Client: Which surface of the target does this antibody cover?

Consultant: It covers a helix with exposed hydrophobic side chains, the loop leading into it, and a neighbouring strand and short helical turn. The target is a polymerase nucleotidyl transferase domain-containing protein from Hyphomicrobiales.

Client: The target sequence is: MRRDELIEGILAEADAIRALGATALYIFGSRARDEARDDSDLDAYVDVAPERFGLVELVRLEDLLKSALQIEVQLSTRDALHPRLRARIEREAVRVL

The starting Fv is: VH: QVQLQESGPGLVKPSETLSLTCTVSGFTETAYLDHWVRQAPGKGLEWLGVIFSSGTTFYNTPFTSRLTISVDTSKNQFSLKLSSVTAADTAVYYCARVDTDGFPHWGQGTLVTVSS VL: EIVLTQSPDFQSVTPKEKVTITCRASQSVGSYLHWYQQKPDQSPKLLIKHASTLQSGIPSRFSGSGSGTDFTLTINSLEAEDAATYYCQQDKKTTVTFGQGTKLEIK

This is the structural model for those sequences.
Amino acid sequence: MRRDELIEGILAEADAIRALGATALYIFGSRARDEARDDSDLDAYVDVAPERFGLVELVRLEDLLKSALQIEVQLSTRDALHPRLRARIEREAVRVL
Amino acid sequence: QVQLQESGPGLVKPSETLSLTCTVSGFTETAYLDHWVRQAPGKGLEWLGVIFSSGTTFYNTPFTSRLTISVDTSKNQFSLKLSSVTAADTAVYYCARVDTDGFPHWGQGTLVTVSS
Amino acid sequence: EIVLTQSPDFQSVTPKEKVTITCRASQSVGSYLHWYQQKPDQSPKLLIKHASTLQSGIPSRFSGSGSGTDFTLTINSLEAEDAATYYCQQDKKTTVTFGQGTKLEIK
């Protein structure tokens, strides 16, 4: 799936994504660079509504994206990104929502 | 009737790897969270980490360098490997699966002793 | 890390009395706080989920309240089988922590 198709698929789910408590969604890694193999995972992270987002919402959001895009998704929150990689990831990330 | 059962060796030598498997039955949801929690003798509950049905993991910070959690959805199992163990890792280890709020489903727990 | 501090650590109580146990979070967890009962040599048992929702099969003498940083578990009219250790737990965002526990004994 090309990056533009990926972004379009995510935007089609914007209301459902926000309903699960995400306030922003970013993609990064090989799919954000449009360099992914067909079997590559989507790397993404979200900013969240801090009072109404937990692990159950995160797994449901990951499953929503997997179902919508028909690819494997590795989803995190900004705070859960590895500290040594966070600055690099944030610099390369493409905001979709 | 969700049931979880921990299995694995009850005695592990210092510096070796503690390895446990949790087998789940009676569960039919496709999106879920699998946790490992431990309790040292006479102490409180300590969360180790979680794996999603998708394979996404989050680990408690003290364990990030030693802990691996994996899931085998075809066998309805998930596992724990904790490397470089010491006596401080002696505990009862619980597995738990979550499909909604809280931890409604726990295994019975298995004692793992780290001793020379 | 979100630290959960329970109070008291230990309480000796008389049957039929009302018992309260508190849990304070070092930062807001919204309503992502759950309560468990653990008897000796047993697994934890979920009592209250999402601060105040009683888990199916749990007696109505148990209730929970609070949001943000301050939470309370209440046992109205304590029964002998309620002697146990009680834990609060949060799962906000991607982390899980437990309180240190509150042990209840029957006088």

How should I read your answers?

Consultant: Every structure and every effect on binding described here is computed, not measured. Numbering runs sequentially along each chain rather than following an antibody scheme, and heavy and light denote the antibody's chains. Each variant is built on the best design so far and compared with it.

Client: What happens with light p.Lys93Arg and p.Thr94Ser?

Consultant: In CDR-L3, Lys93 lies against target Val48 and Pro50, makes backbone hydrogen bonds with Phe53 and Leu55, and forms a salt bridge with Asp79. Light Thr94 touches target Ala80. The variant is predicted to bind worse. Arginine keeps only the salt bridge, and serine hardly reaches the target. Losing the backbone pairing probably matters, though either mutation could be responsible.

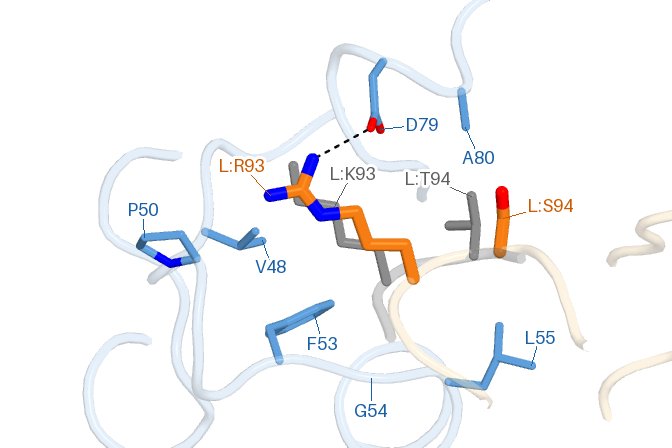
Light p.Lys93Arg and p.Thr94Ser near target Phe53, Leu55, Asp79 and Ala80, with old side chains gray, new ones orange and target residues blue. Each close-up shows one of several predicted models, with close polar atoms joined by dashes; some don't hold up in repeat predictions, and the text doesn't count them.

Client: And heavy p.Ser54Glu with light p.Tyr32Ala and p.Lys92Asn?

Consultant: Heavy Ser54 hydrogen-bonds to target Glu62, light Tyr32 covers target Arg52, Phe53, Gly54 and Glu57, and light Lys92 touches target Pro50. Predicted affinity decreases sharply. No reliable binding arrangement emerges, so new contacts cannot be read. Placing one carboxylate beside another and removing a large ring are both plausible causes.

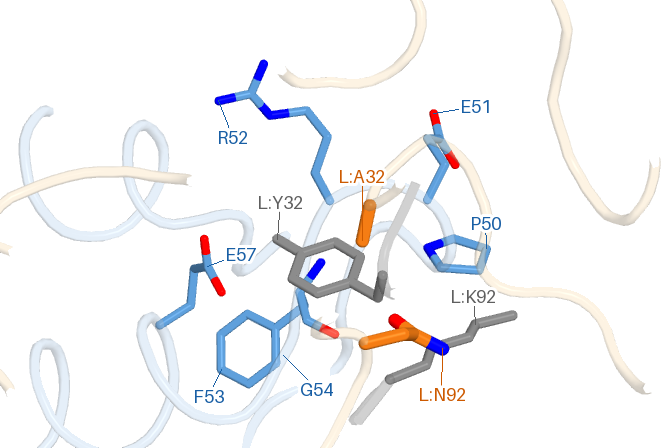
Light p.Tyr32Ala and p.Lys92Asn near target Pro50, Arg52, Phe53 and Glu57.

Client: What about heavy p.Phe52His?

Consultant: This CDR-H2 phenylalanine rests on target Leu55, Leu58 and Val59. The modelled interaction gets weaker. Histidine touches target Val59 and Asp63 but neither leucine, suggesting that a polar ring suits this hydrophobic patch poorly.

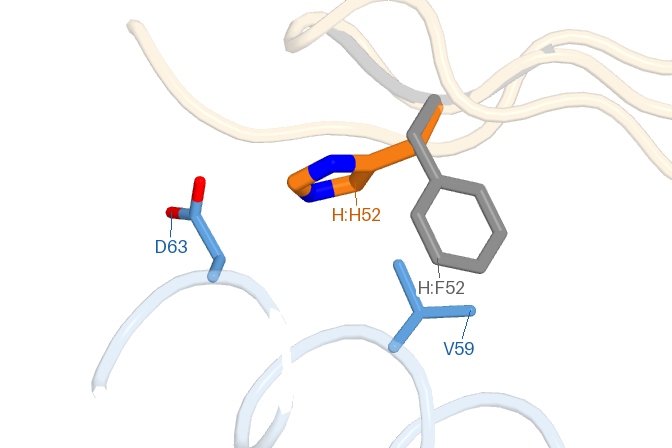
Heavy p.Phe52His near target Val59 and Asp63, with the old binder overlaid on the new pose.

Client: How does light p.Tyr32Val fare?

Consultant: Besides covering the target loop, this CDR-L1 tyrosine hydrogen-bonds to target Glu57 and the backbone of Arg52 and Phe53. Predicted affinity increases, making this the best design so far. Valine touches only target Arg52, which light His50 now also contacts, and light Ser31 replaces light Ser28 and Gly30 in bonding to target Glu51. The loop may settle better without having to accommodate the tyrosine's hydroxyl.

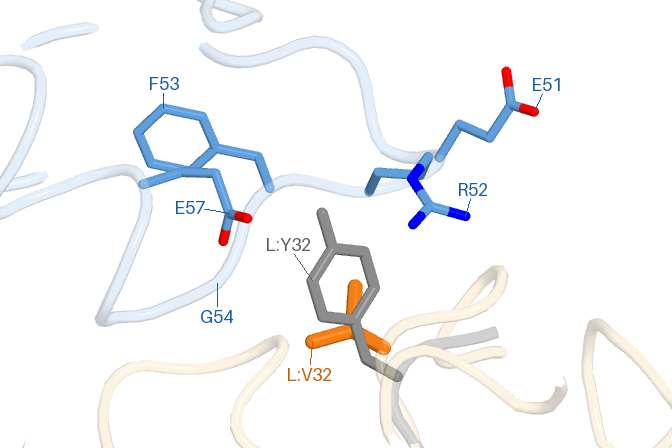
Light p.Tyr32Val near target Glu51, Arg52, Phe53 and Glu57.

Client: What do light p.Ser31Asp and p.Asp91Met do?

Consultant: Light Ser31 bonds to the backbone of target Glu51, while light Asp91 touches target Leu55 and bonds to its backbone. Predicted binding is reduced. The new aspartate gains a salt bridge with target Arg52, but both positions lose their side-chain hydrogen bonds to the target backbone, which may outweigh that gain.

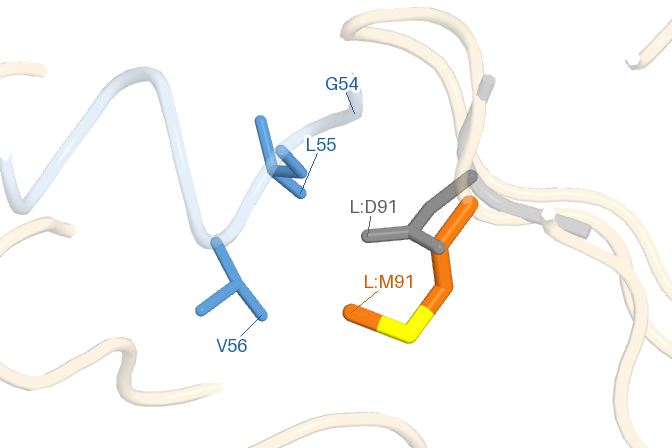
Light p.Asp91Met near target Gly54, Leu55 and Val56.

Client: And light p.Asp91Glu with p.Lys92Leu?

Consultant: Light Asp91 holds target Leu55 as just described, and light Lys92 now only grazes target Pro50, Phe53 and Gly54. The modelled interaction gets stronger, so both mutations are carried forward. Neither new residue makes much contact. Heavy Val50 regains a contact with target Leu55 while light Thr94 loses one. These shifts do not clearly explain the gain.

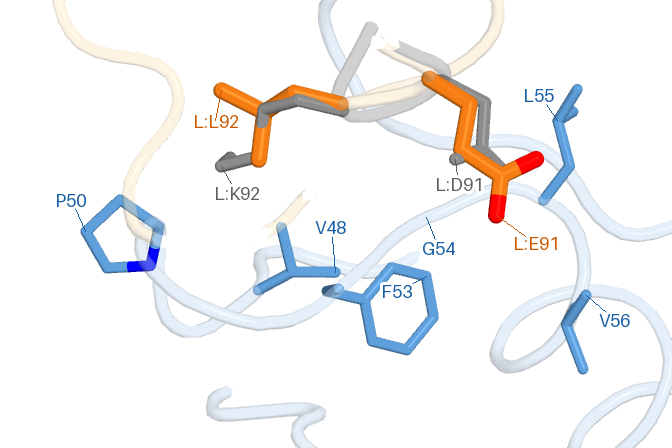
Light p.Asp91Glu and p.Lys92Leu near target Pro50, Phe53, Gly54 and Leu55.

Client: What about heavy p.Phe52Leu and p.Thr100Met with light p.Glu91Arg?

Consultant: Heavy Phe52 sits on the hydrophobic patch, heavy Thr100 in CDR-H3 touches target Arg60 and bonds to it through the backbone, and light Glu91 skims target Gly54 to Val56. The combination is predicted to impair binding. Leucine keeps target Leu58 and Val59, methionine adds Val59, and arginine makes little contact. Light Ser31 loses its bonds to target Glu51, but no single cause stands out.

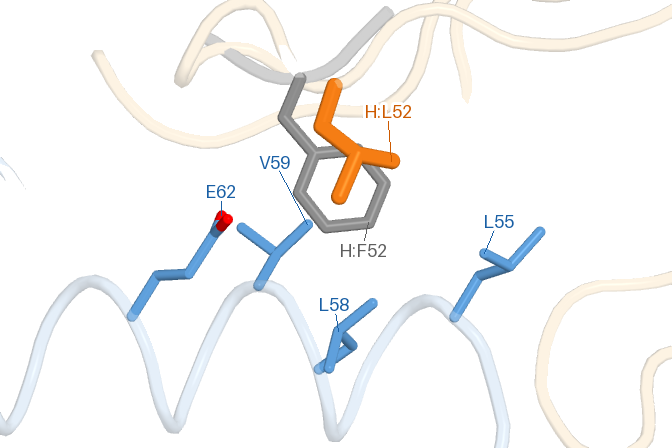
Heavy p.Phe52Leu near target Leu55, Leu58, Val59 and Glu62.

Client: How about heavy p.Phe52Arg with light p.Ser31Thr?

Consultant: The phenylalanine contacts target Leu55, Leu58 and Val59, and the serine bonds to target Glu51. This variant is predicted to bind worse. Arginine forms a salt bridge with target Glu62 and bonds to the Leu75 backbone, but keeps only Leu58 of the patch. Heavy Thr56 loses its bonds to target Glu62 and Gln74, and light Thr31 retains only the backbone pairing. The new polar contacts probably cannot repay those displaced.

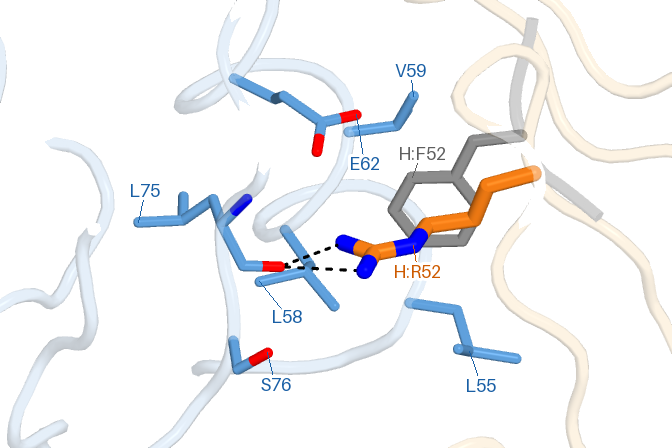
Heavy p.Phe52Arg near target Leu58, Glu62 and Leu75.

Client: What comes of light p.Leu92Trp and p.Thr94Trp?

Consultant: The leucine brushes target Pro50 and Phe53, and the threonine rests on Thr77 and Ala80. Predicted affinity decreases. The tryptophans lie against those same residues, while heavy Val50 loses target Leu55. Their bulk may shift the fit without adding useful grip.

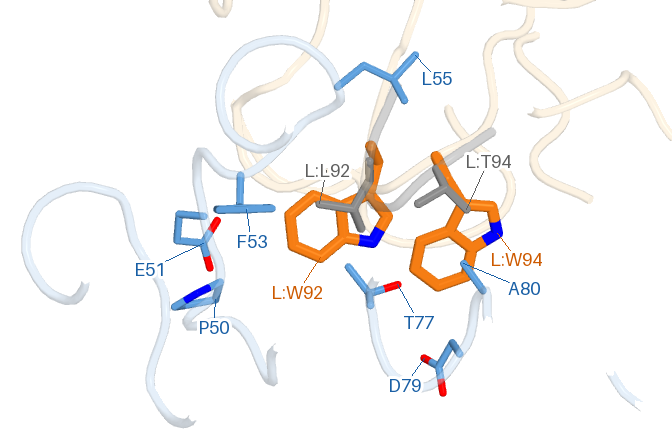
Light p.Leu92Trp and p.Thr94Trp near target Pro50, Phe53, Thr77 and Ala80.

Client: And heavy p.Phe52Leu with p.Val98Ile?

Consultant: Heavy Phe52 covers target Leu55, Leu58 and Val59, while heavy Val98 just reaches target Val56. Predicted binding is essentially unchanged, and the pair is not kept. Leucine holds target Leu58 and Val59, and isoleucine remains marginal. Heavy position 52 seems to need hydrophobicity more than an aromatic ring.

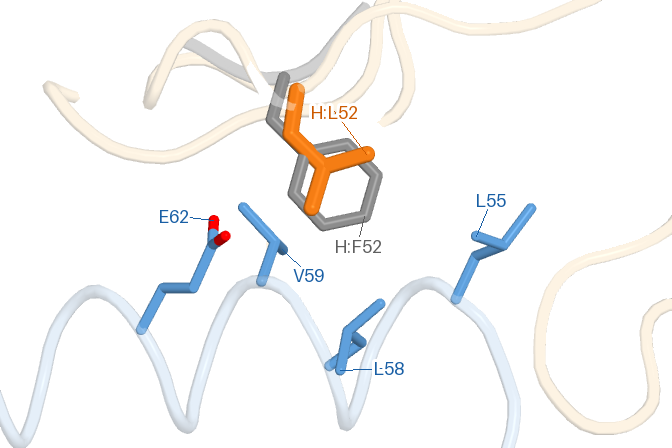
Heavy p.Phe52Leu beside target Leu55, Leu58 and Val59.

Client: What about heavy p.Gly55Tyr and p.Phe58Tyr with light p.Gly30Thr?

Consultant: Heavy Phe58 contacts target Leu55, Leu58 and Ala80. The heavy and light glycines graze target Gln74 and Glu51, respectively. The modelled interaction gets much weaker. Heavy Tyr55 finds no lasting contact, heavy Tyr58 loses target Ala80, and light Thr30 engages target Glu51 as light Ser31 loses its backbone pairing there. The added hydroxyl may suit the patch poorly, or replacing flexible glycines may strain the loops.

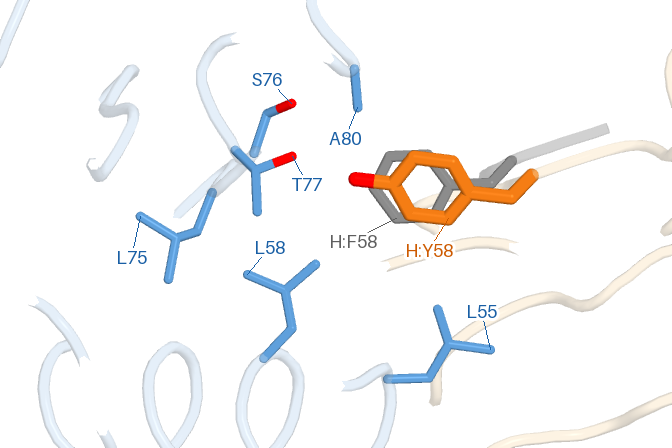
Heavy p.Phe58Tyr near target Leu55, Leu58 and Ala80.

Client: How does heavy p.Val50Leu fare with light p.Leu92Val and p.Thr94Trp?

Consultant: Heavy Val50 touches target Leu55, light Leu92 skims target Pro50 and Phe53, and light Thr94 meets target Thr77 and Ala80. Predicted binding is greatly reduced. Tryptophan adds target Leu55, Leu58 and a hydrogen bond to Thr77. However, light Val92 has no stable contact, heavy Leu33 loses target Val56, and heavy Thr56 loses target Glu62 and Gln74. Crowding around target Leu55 may dislodge the heavy chain.

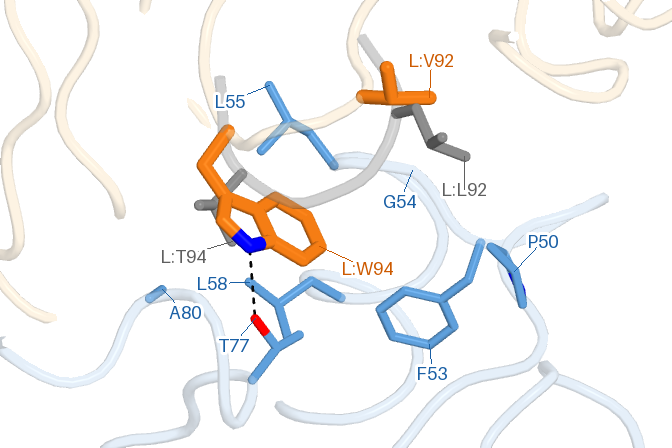
Light p.Leu92Val and p.Thr94Trp near target Phe53, Leu55, Leu58 and Thr77.

Client: What does light p.Ser31Asn do?

Consultant: The serine bonds to the backbone of target Glu51 through both its own backbone and its side chain. Predicted affinity stays about the same, so serine remains. Asparagine keeps only the backbone pairing, suggesting that the side-chain bond contributes little.

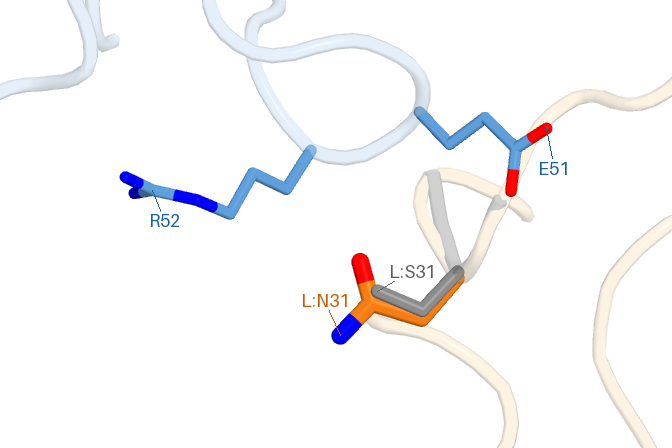
Light p.Ser31Asn near target Glu51 and Arg52.

Client: And heavy p.Val50Leu with p.Thr100Val?

Consultant: The original valine touches target Leu55, and the threonine engages target Arg60. Together the mutations are predicted to impair binding. Both replacements keep their partners, but the hydrogen bond to Arg60 disappears, and heavy Leu33 loses target Val56 and Val59. Both variants with leucine at heavy position 50 disturb heavy Leu33, hinting at limited room.

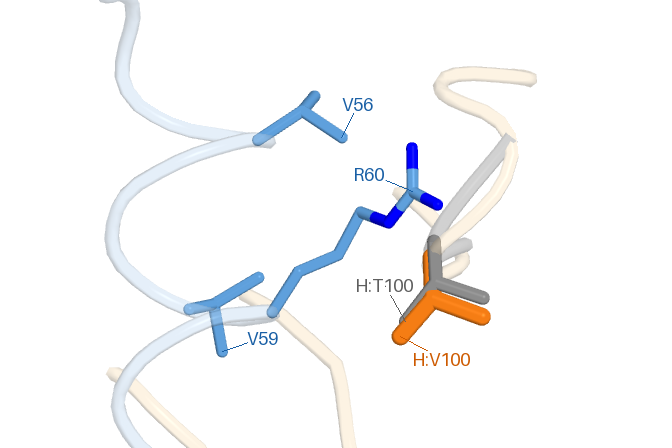
Heavy p.Thr100Val near target Val56, Val59 and Arg60.

Client: What about heavy p.Leu33Trp with light p.Val29Leu?

Consultant: In CDR-H1, Leu33 nestles against target Leu55, Val56 and Val59, while light Val29 hardly meets target Glu51. The variant is predicted to bind far worse. Light Leu29 stays peripheral, and neither the tryptophan nor heavy Phe58 retains target Leu55. The large ring probably disrupts the fit over the helix, although its effect is not isolated.

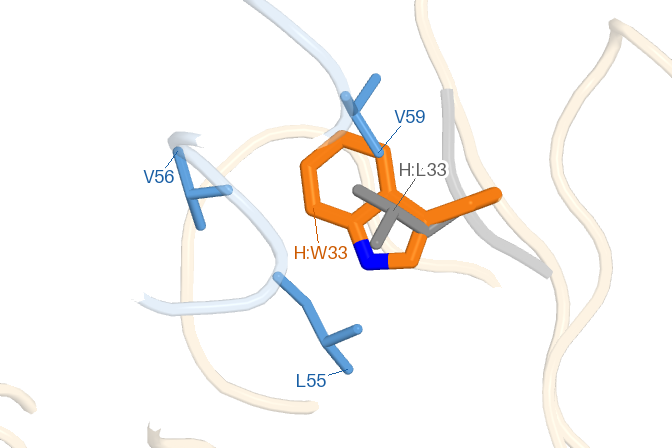
Heavy p.Leu33Trp near target Leu55, Val56 and Val59.

Client: How about heavy p.Ala31Ser with light p.Val32Gly and p.Thr94Pro?

Consultant: The alanine touches target Asp63, the valine target Arg52, and the threonine target Thr77 and Ala80. Predicted affinity decreases steeply. Serine bonds to Asp63, but glycine has no lasting contact and proline keeps only Ala80. Light Ser31 also lets go of target Glu51. Emptying light position 32 and constraining CDR-L3 could both contribute.

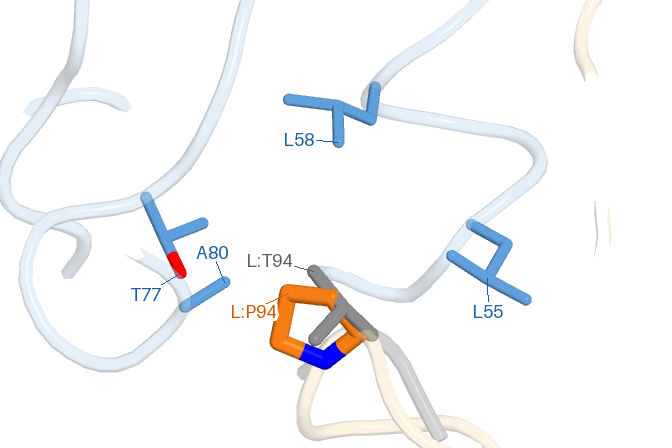
Light p.Thr94Pro near target Leu55, Thr77 and Ala80.

Client: What happens with heavy p.Thr30Ser and p.Phe52Leu plus light p.Val32Phe?

Consultant: Heavy Thr30 has no consistent contact, heavy Phe52 lies on the hydrophobic patch, and light Val32 touches target Arg52. Predicted binding is improved, and all three mutations are kept. Light Phe32 spreads across target Glu51 to Gly54 and Glu57, while light Ser28 replaces light Ser31 in bonding to target Glu51. Heavy Ser30 grazes target Asp63, and heavy Leu52 holds target Leu58 and Val59. Broad coverage by a ring without a hydroxyl is the likeliest explanation, but no variant tests it alone.

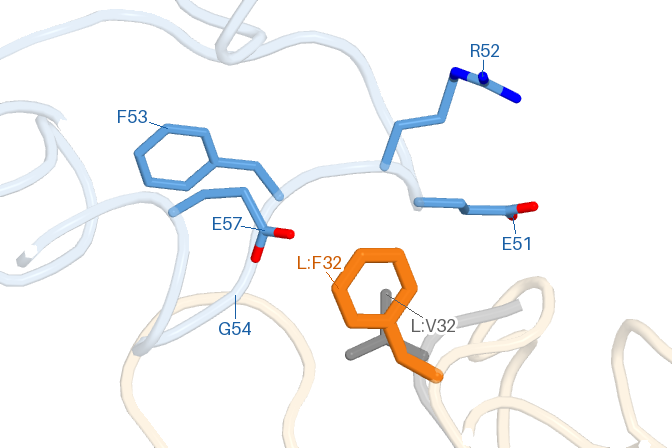
Light p.Val32Phe near target Glu51, Arg52, Phe53, Gly54 and Glu57.

Client: Which design is best overall?

Consultant: That one, which is predicted to bind far better than the starting Fv. Its net mutations are heavy p.Thr30Ser and p.Phe52Leu, and light p.Tyr32Phe, p.Asp91Glu and p.Lys92Leu. Its sequence is: VH: QVQLQESGPGLVKPSETLSLTCTVSGFTESAYLDHWVRQAPGKGLEWLGVILSSGTTFYNTPFTSRLTISVDTSKNQFSLKLSSVTAADTAVYYCARVDTDGFPHWGQGTLVTVSS VL: EIVLTQSPDFQSVTPKEKVTITCRASQSVGSFLHWYQQKPDQSPKLLIKHASTLQSGIPSRFSGSGSGTDFTLTINSLEAEDAATYYCQQELKTTVTFGQGTKLEIK

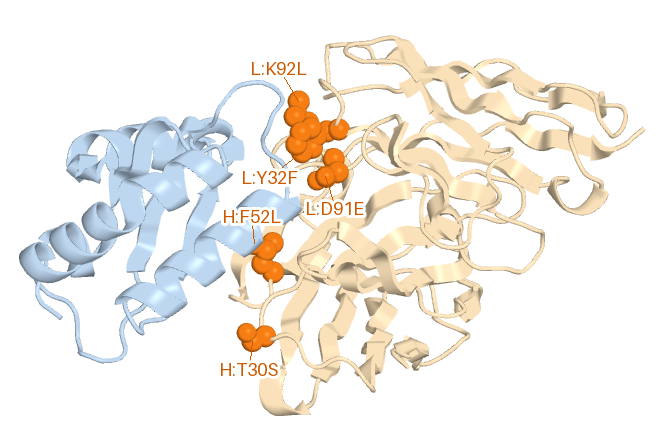
The whole final complex, with the target pale blue, the binder pale orange and side chains that differ from the start as orange spheres.

Client: So what does this target want from a binder?

Consultant: The predictions favor closely fitted hydrophobic side chains over target Leu55, Val56, Leu58 and Val59: heavy Leu33, Val50 and Phe58, with leucine or phenylalanine at heavy position 52. Beside that patch, small polar heavy Ser54 and Thr56 bond to target Glu62 and Gln74, and the backbone of heavy Thr100 bonds to target Arg60.

On the light chain, they favor a nonpolar side chain at position 32, phenylalanine in the best design, and Glu91 with Leu92 as a pair. They also favor keeping light Lys93, which pairs with the target backbone and bridges to target Asp79, and the compact light Thr94 against target Ala80.

They disfavor polar or charged residues at heavy position 52. On the less certain evidence of combined mutations, they also disfavor extra bulk at heavy positions 33 and 50 or light position 94, and alanine or glycine at light position 32. An added salt bridge or hydrogen bond is no guarantee of better predicted binding when the surrounding fit suffers.